# Nanobody substitutions at a helix-and-loop site on D-ribose pyranase

A lone tyrosine sits among the helices and loops that form this site on D-ribose pyranase from Oscillospiraceae. All structures and binding outcomes described here were computed, with no laboratory measurement behind them.

Target sequence: MLETGLINRPMSDLLVSLGHTDCIAIADAGLPLPVGVPVVDVSLKVNMPTMTDVLEEVLQYFLCERYLLAAELERANPSIYRQTTDLLQKSLGAPEREIINHEDLKRKLSSCKGIIRTGDFHAYSNVLLYAGSSSRFTRECT

Starting nanobody sequence: QVQLQESGGGLVQPGGSLRLSCAASGTGYRMVAMGWYRQAPGKERELVASIGNLGKIKYAESVEGRFTISRDNVKNTLYLQMNSLKPEDTAMYYCRDLLRKSWGQGTQVTVSS

Here is the predicted structure of the unmutated complex.
């Protein structure tokens, strides 16, 4: 029997809760997390799961309209940068990429509806994802 | 609440073809990760095919090569093309949203010898 679907219940509950323009983050192991934002901690051990491991699973179920990466990621970890952008480029709607500095990314975490903490030890391996909608129909009504 | 509605079932001879459709009522809902399931009398529901947002497609071994899942993102409609149908494909077929775990109402497929 083929079983499919997101099996991590806290992660699926987070994703189901998102409305248009809501934000989530997938964070590396070391990112300082803001007070008051729910955290789904999926870390197991060093580099398990990586940020891109979690991103690939999330993107199966998540319609993303834009995403944020730190500029420092490409310089420090170019292969992770490419893996991240390749995954997002394959997703439905090819979300808009935005590059900001790491300090600005950290400041945006407090506005996220939830943060998924990974075991990723690669520097700057964080992504913020903004939920999309059936925007074609919404624009026709507004 | 999103309601999923299947259509395209019916009676067909062995070797025939059917195309199932699944549509959602209302605006603002987008099919992302979706699956087709089936349930024969006396059996549990089983996954037939699934499609995700990154183009990942899975098929049950019993239907691989004969069935094709697809999604029309403009119409927000899920399809199952069923070729070379066999009596053992007889079942109620269901569309499912794989994140929300919600089910459609089902459409009967009957392959009679």

Residues are numbered sequentially along each chain, without an antibody scheme. In the starting design, the first lead, target Tyr61 lay against Val32 and Ala33 of the nanobody's CDR1 and Leu99 of its CDR3. In CDR2, Asn53 hydrogen-bonded to the target backbone, while Leu54 sat between the target segments around Leu59 and Lys90.

## S50G and L99V

Together, S50G and L99V were predicted to destabilize the complex severely. Nanobody Leu99 had packed against target Ser12, Leu15, Val16 and Tyr61, but the shorter valine reached only Tyr61. Position 50 in CDR2 made no lasting contact either way. The pose shifted, and new contacts with target Leu2, Gln60 and Ser134 did not compensate. Lost hydrophobic packing was a plausible cause, though neither substitution was isolated.

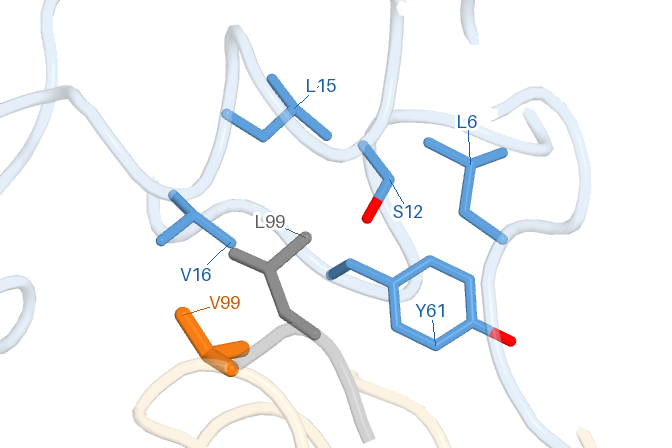
L99V near target Leu15, Val16 and Tyr61, with the old side chain gray, the new one orange and target residues blue. These views use one predicted model apiece and draw its polar contacts as dashes; the description keeps to bonds found in a majority of the models.

## V32W

The V32W mutant came out far behind in the prediction. Nanobody Val32 had rested on target Tyr61, and with tryptophan there the binder could not be placed reliably. The indole probably needed more room than this spot offered.

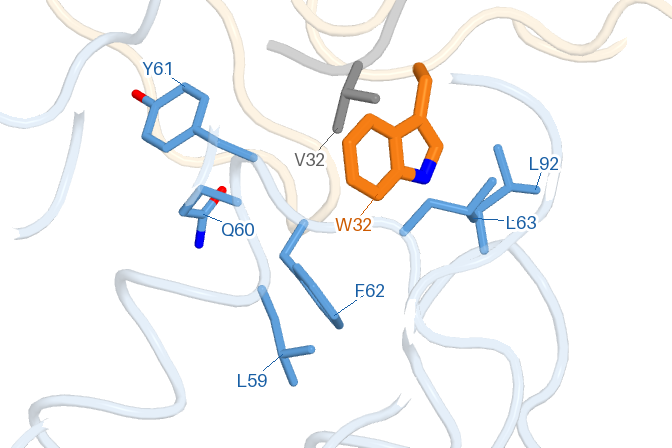
V32W beside target Tyr61, Leu63 and Leu92.

## A33T, L54Y and K56Q

Combining A33T, L54Y and K56Q strongly destabilized the predicted complex. In the current lead, Ala33 touched target Tyr61, Lys56 touched target Gln60, and Leu54 nestled among target Glu56, Leu59, Gln60, Lys90 and Ser91. The mutant had no dependable binding mode. Extra bulk at nanobody position 33 or 54 could have been responsible, but the effects could not be separated.

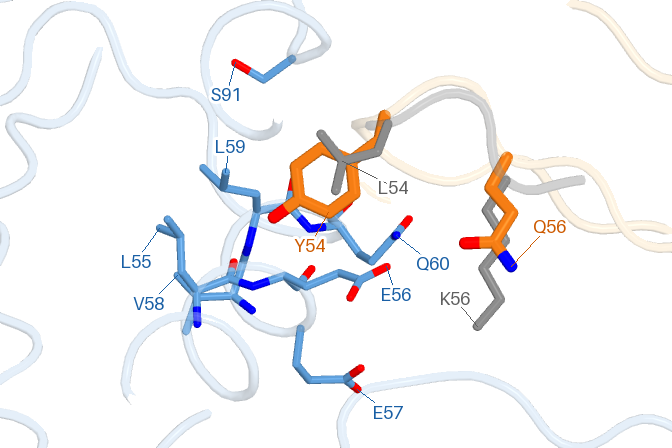
L54Y and K56Q overlaid on the earlier design's pose, near target Glu56, Leu59 and Gln60.

## G28Y and K58R

With G28Y and K58R, the prediction fell far behind the current lead. Nanobody Gly28 had only grazed target Ser134, and nanobody Lys58 had no consistent partner, so the old contacts did little to explain why the placement became uncertain. CDR1 may have needed glycine's small size or backbone freedom.

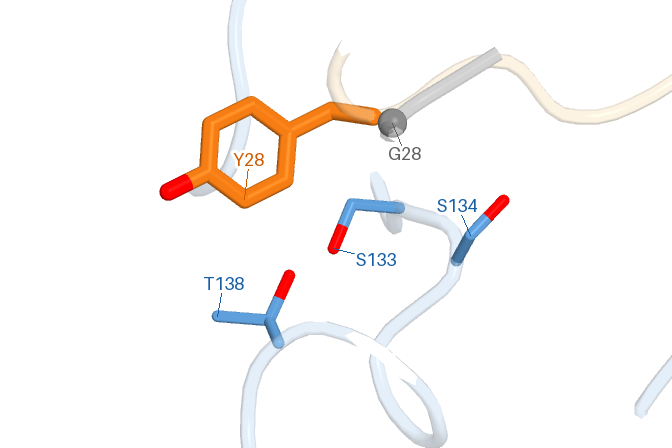
G28Y superimposed on the earlier design's pose, with target Ser133, Ser134 and Thr138.

## L54Y

On its own, L54Y was predicted to destabilize the complex greatly. The leucine's packing against target Leu59 and the surrounding Glu56, Gln60, Lys90 and Ser91 gave way to an ill-defined arrangement. A long, flat phenol apparently fitted poorly where a branched aliphatic group had sat. This substitution alone could have accounted for the earlier triple mutant's result.

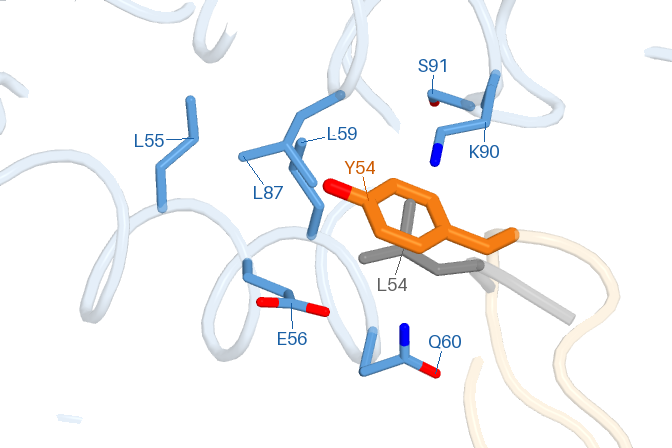
L54Y among target Glu56, Leu59, Gln60, Lys90 and Ser91.

## N53E

N53E left the nanobody far behind in the prediction. Its Asn53 had hydrogen-bonded to the backbone of target Leu59, Phe62 and Leu92, and made main-chain bonds and packing contacts with target Gln60 and Leu92. No trustworthy pose emerged with glutamate. It is longer and lacks the amide's hydrogen-bond donor, so it may have pushed a negative charge toward backbone carbonyls.

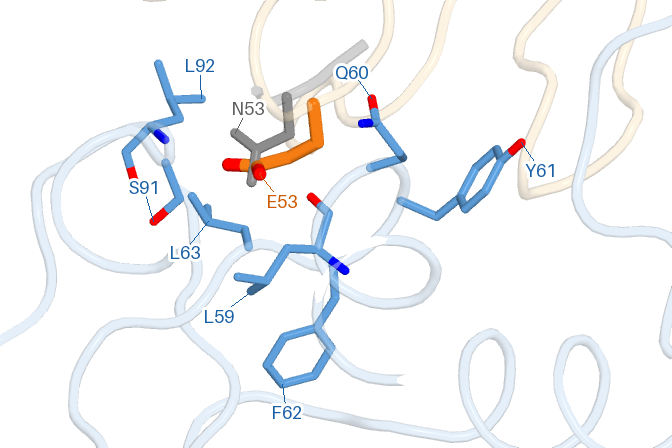
N53E laid onto the earlier design's pose, near target Leu59, Phe62 and Leu92.

## G52K

G52K was predicted to stabilize the complex, and this mutant became the current lead. Nanobody Gly52 had scarcely reached target Gln60. Lysine formed a salt bridge with target Glu3, packed along Gln60 and Tyr61, and hydrogen-bonded to Tyr61. Its hydrocarbon stem probably filled vacant space while delivering a positive charge to the acidic side chain.

Elsewhere, nanobody Arg30 and Asn73 gained contact with target Phe137, and nanobody Leu47 with target Glu3. The binder's Lys56 no longer touched target Gln60.

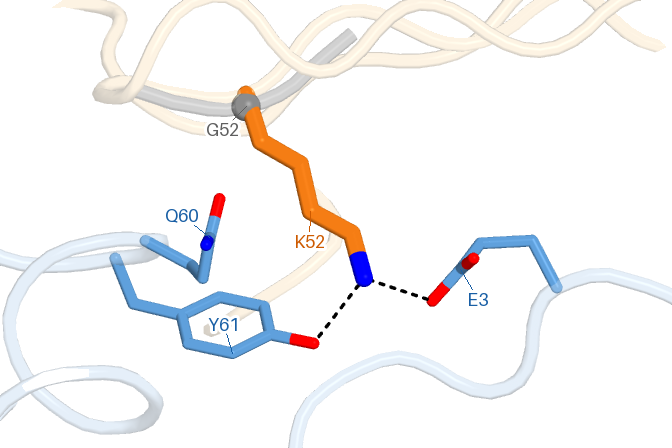
G52K with target Glu3, Gln60 and Tyr61.

## S50I and N53G

The pair S50I and N53G came out ahead in the prediction, and both joined Lys52 in the current lead. Nanobody position 50 merely exchanged a glancing contact with target Glu3 for one with Thr4. Glycine gave up the asparagine's side-chain interactions but made backbone-to-backbone hydrogen bonds with target Gln60 and Leu92.

Nanobody Val32 now reached target Leu92, framework Tyr37 hydrogen-bonded to target Thr4, and the backbone of nanobody Leu54 bonded to target Gln60. The binder's Leu47 and Leu98 lost their packing against target Glu3. Removing a side chain may have let CDR2 settle more comfortably, although Ile50 could also have contributed.

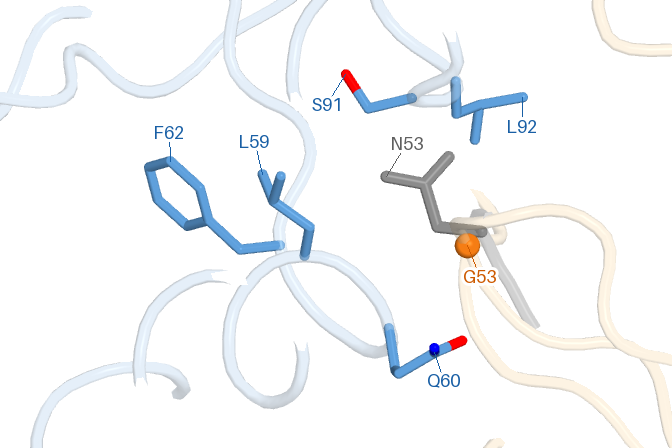
N53G beside target Leu59, Gln60, Phe62 and Leu92.

## T27R, G53Q and L99F

A large predicted destabilization followed T27R, G53Q and L99F. Nanobody Thr27 had no regular contact, whereas Gly53 lay against the target backbone and Leu99 occupied the patch of target Leu6, Ser12, Leu15, Val16 and Tyr61. The mutant's orientation was unresolved. Crowding at the latter two nanobody positions seemed likelier than an effect of the arginine.

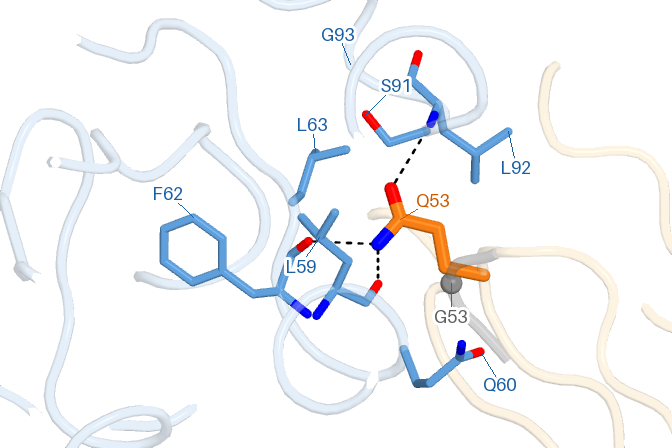
G53Q near target Gln60, Phe62 and Leu92.

## T27S

T27S came out about level in the prediction and was not carried forward. Neither threonine nor serine at this CDR1 position engaged the target steadily, so removing a methyl group presumably mattered little.

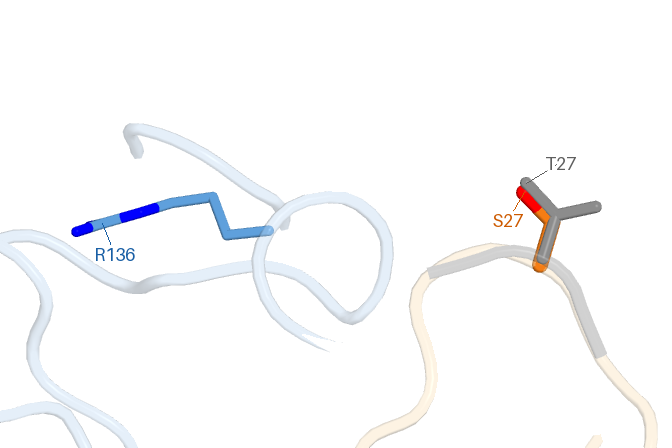
T27S shown with target Arg136.

## L99W

The prediction put L99W far behind the current lead. Tryptophan touched the same target residues as leucine: Leu6, Ser12, Leu15, Val16 and Tyr61. However, nanobody Gly53 lost its backbone hydrogen bond to target Leu92. The larger ring may have disturbed the seating of CDR2, but so modest a change in contacts did not fully explain the drop.

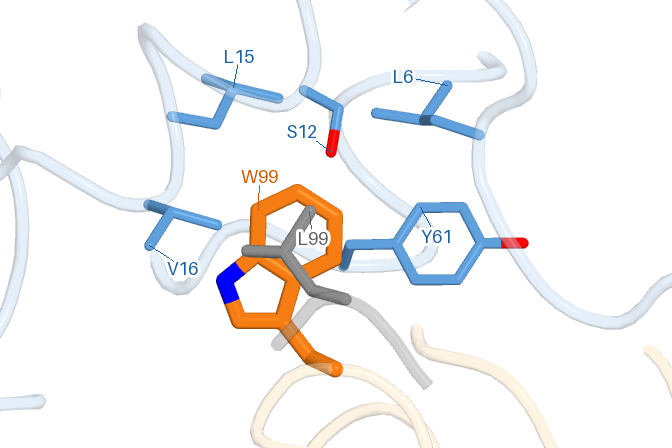
L99W against target Leu6, Ser12, Leu15, Val16 and Tyr61.

## L54H

L54H sharply destabilized the modelled complex. Histidine packed against target Leu87 and hydrogen-bonded to its backbone, replacing leucine's broad packing and its main-chain bond to target Gln60. Nanobody Leu99 also lost touch with target Leu6. As with tyrosine, a flat ring with polar character seemed a poor match for this recess, even with a new hydrogen bond.

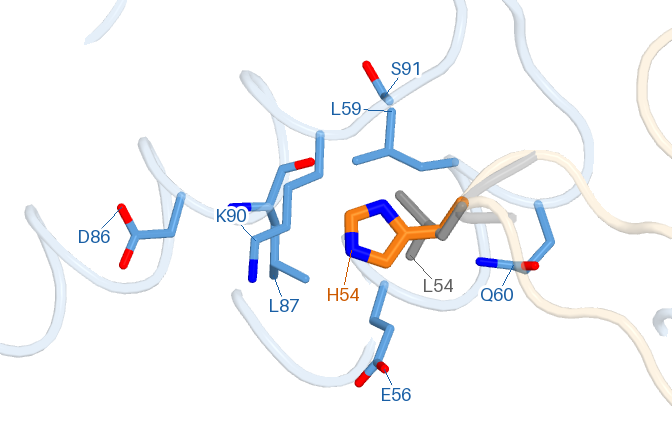
L54H among target Leu59, Gln60, Leu87 and Lys90.

## R30Q, M31I and K101G

R30Q, M31I and K101G were jointly predicted to stabilize the complex, and all three entered the current lead. Where nanobody Arg30 had packed only against target Leu63, glutamine also reached Ser134 and Phe137. Nanobody Gly28 gained a backbone-to-backbone hydrogen bond with target Ser134, while framework Tyr37 lost its bond to target Thr4.

Nanobody position 31 still just brushed target Leu92, and position 101 had no stable contact before or after. A closer fit of CDR1 against the target's C-terminal region was a reasonable explanation, but no single substitution could be credited.

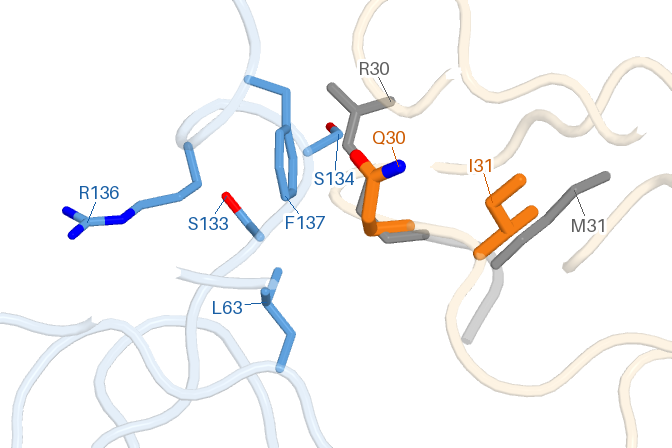
R30Q and M31I near target Leu63, Ser134 and Phe137.

## Q30S, L54H and L99F

The mutant carrying Q30S, L54H and L99F landed far behind in the prediction. No convincing interface replaced the packing of nanobody Gln30, Leu54 and Leu99. L54H had already been unfavorable alone. In addition, serine may have been too short to span target Leu63 and Phe137, and phenylalanine too broad for the patch beside target Tyr61.

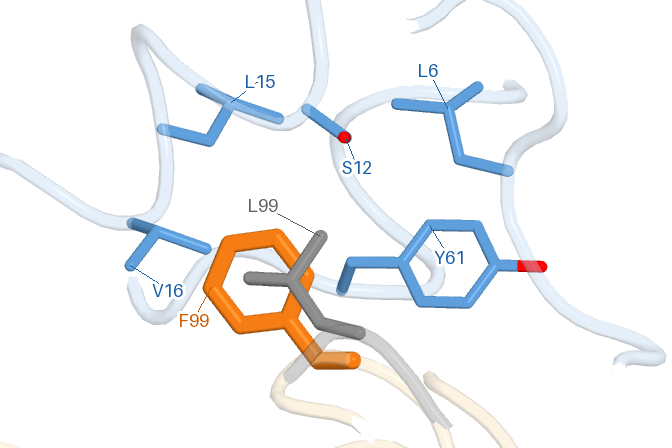
L99F beside target Leu15, Val16 and Tyr61.

## I31N and G53V

Introducing I31N and G53V was predicted to destabilize the complex heavily. Nanobody Ile31 had only skimmed target Leu92, while the Gly53 backbone bonded to that of target Gln60. The mutant could not be positioned with confidence. Valine branches close to the main chain and might have obstructed that approach, though a polar residue at position 31 could also have unsettled CDR1.

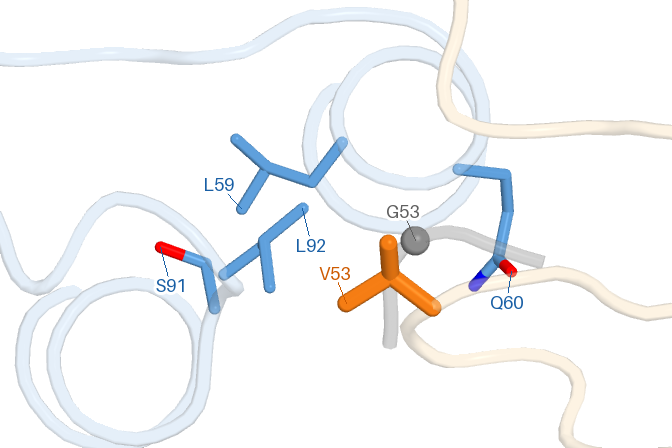
G53V with target Leu59, Gln60, Ser91 and Leu92.

## K52L and L54Y

K52L with L54Y came out a long way behind in the prediction, and no clear binding geometry remained. Leucine could not reproduce the lysine's salt bridge to target Glu3 or its side-chain hydrogen bonding to Tyr61. Because L54Y had been damaging by itself, however, the separate cost of K52L stayed unknown.

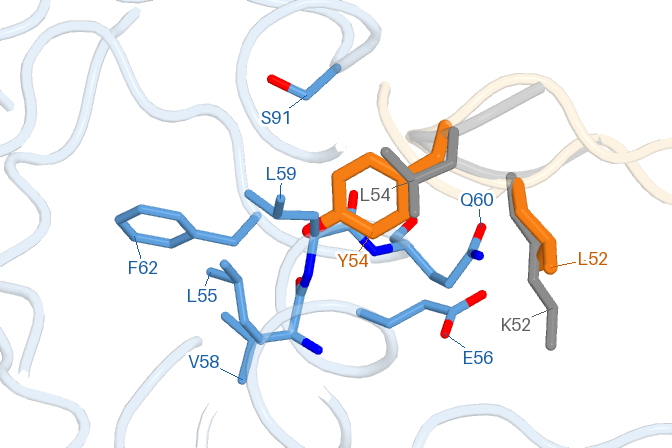
L54Y and K52L placed on the earlier design's pose, near target Glu56, Leu59, Gln60 and Ser91.

## I31E, A33V and L99V

The substitutions I31E, A33V and L99V greatly destabilized the computed complex. Nanobody Ala33 and Leu99 had both packed against target Tyr61, with Ile31 at the fringe of the interface, and the mutant gave no credible pose. Enlarging one of the tyrosine's partners while shortening another may have spoiled the fit, though the added charge could not be ruled out.

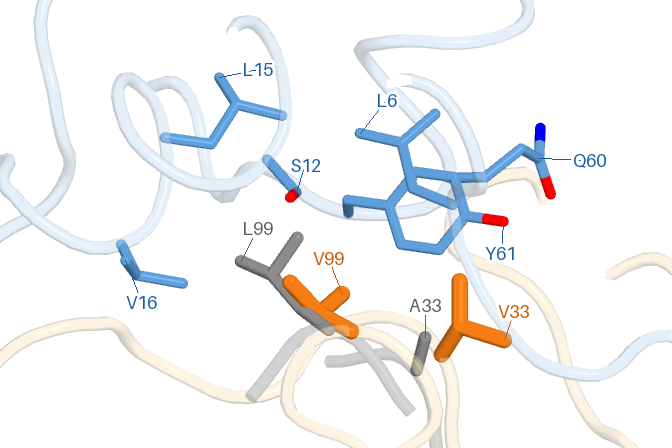
L99V and A33V near target Leu15, Val16, Gln60 and Tyr61.

## The resulting design and what the target favors

The best design overall carried R30Q, M31I, S50I, G52K, N53G and K101G. It came out far ahead of the starting nanobody in the prediction, with a confidently modelled interface.

Final sequence: QVQLQESGGGLVQPGGSLRLSCAASGTGYQIVAMGWYRQAPGKERELVAIIKGLGKIKYAESVEGRFTISRDNVKNTLYLQMNSLKPEDTAMYYCRDLLRGSWGQGTQVTVSS

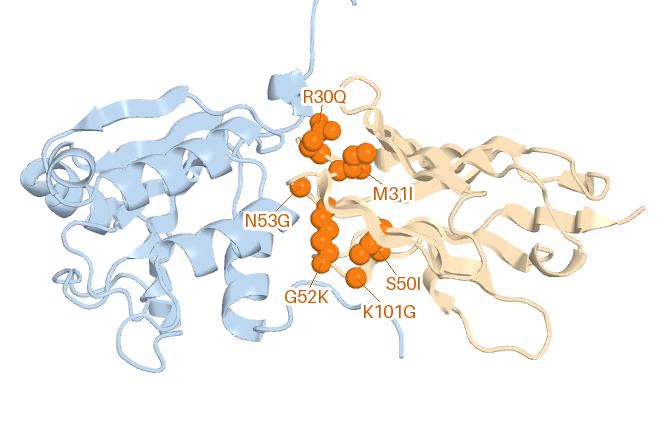
The whole final complex, with the target pale blue, the nanobody pale orange and side chains that differ from the start as orange spheres.

The predictions favored aliphatic packing around target Tyr61, supplied by nanobody Val32, Ala33 and Leu99, with the last also covering target Leu6, Ser12, Leu15 and Val16. They favored another leucine at nanobody position 54, between target Leu59 and Lys90. Lysine at nanobody position 52 was the only gain traced to a single substitution. It paired with target Glu3, as did nanobody Lys58 in the final model.

Glycine at nanobody position 53, bonded to the backbone of target Gln60, and glutamine at position 30, against target Leu63, Ser134 and Phe137, were each favored as part of a combination. Nanobody Gly28 added a backbone bond to target Ser134, and framework Asn73 packed against target Leu92 and Phe137.

The clearest things to avoid in the binder, according to the predictions, were tryptophan at 32 or 99, tyrosine or histidine at 54, and glutamate at 53. Valine or phenylalanine at 99, glutamine or valine at 53, and larger residues at 28 or 33 fared badly too, but were tried only alongside other substitutions. Overall, the modelled site favored compact aliphatic side chains, a close backbone approach by CDR2 and positive charge facing target Glu3.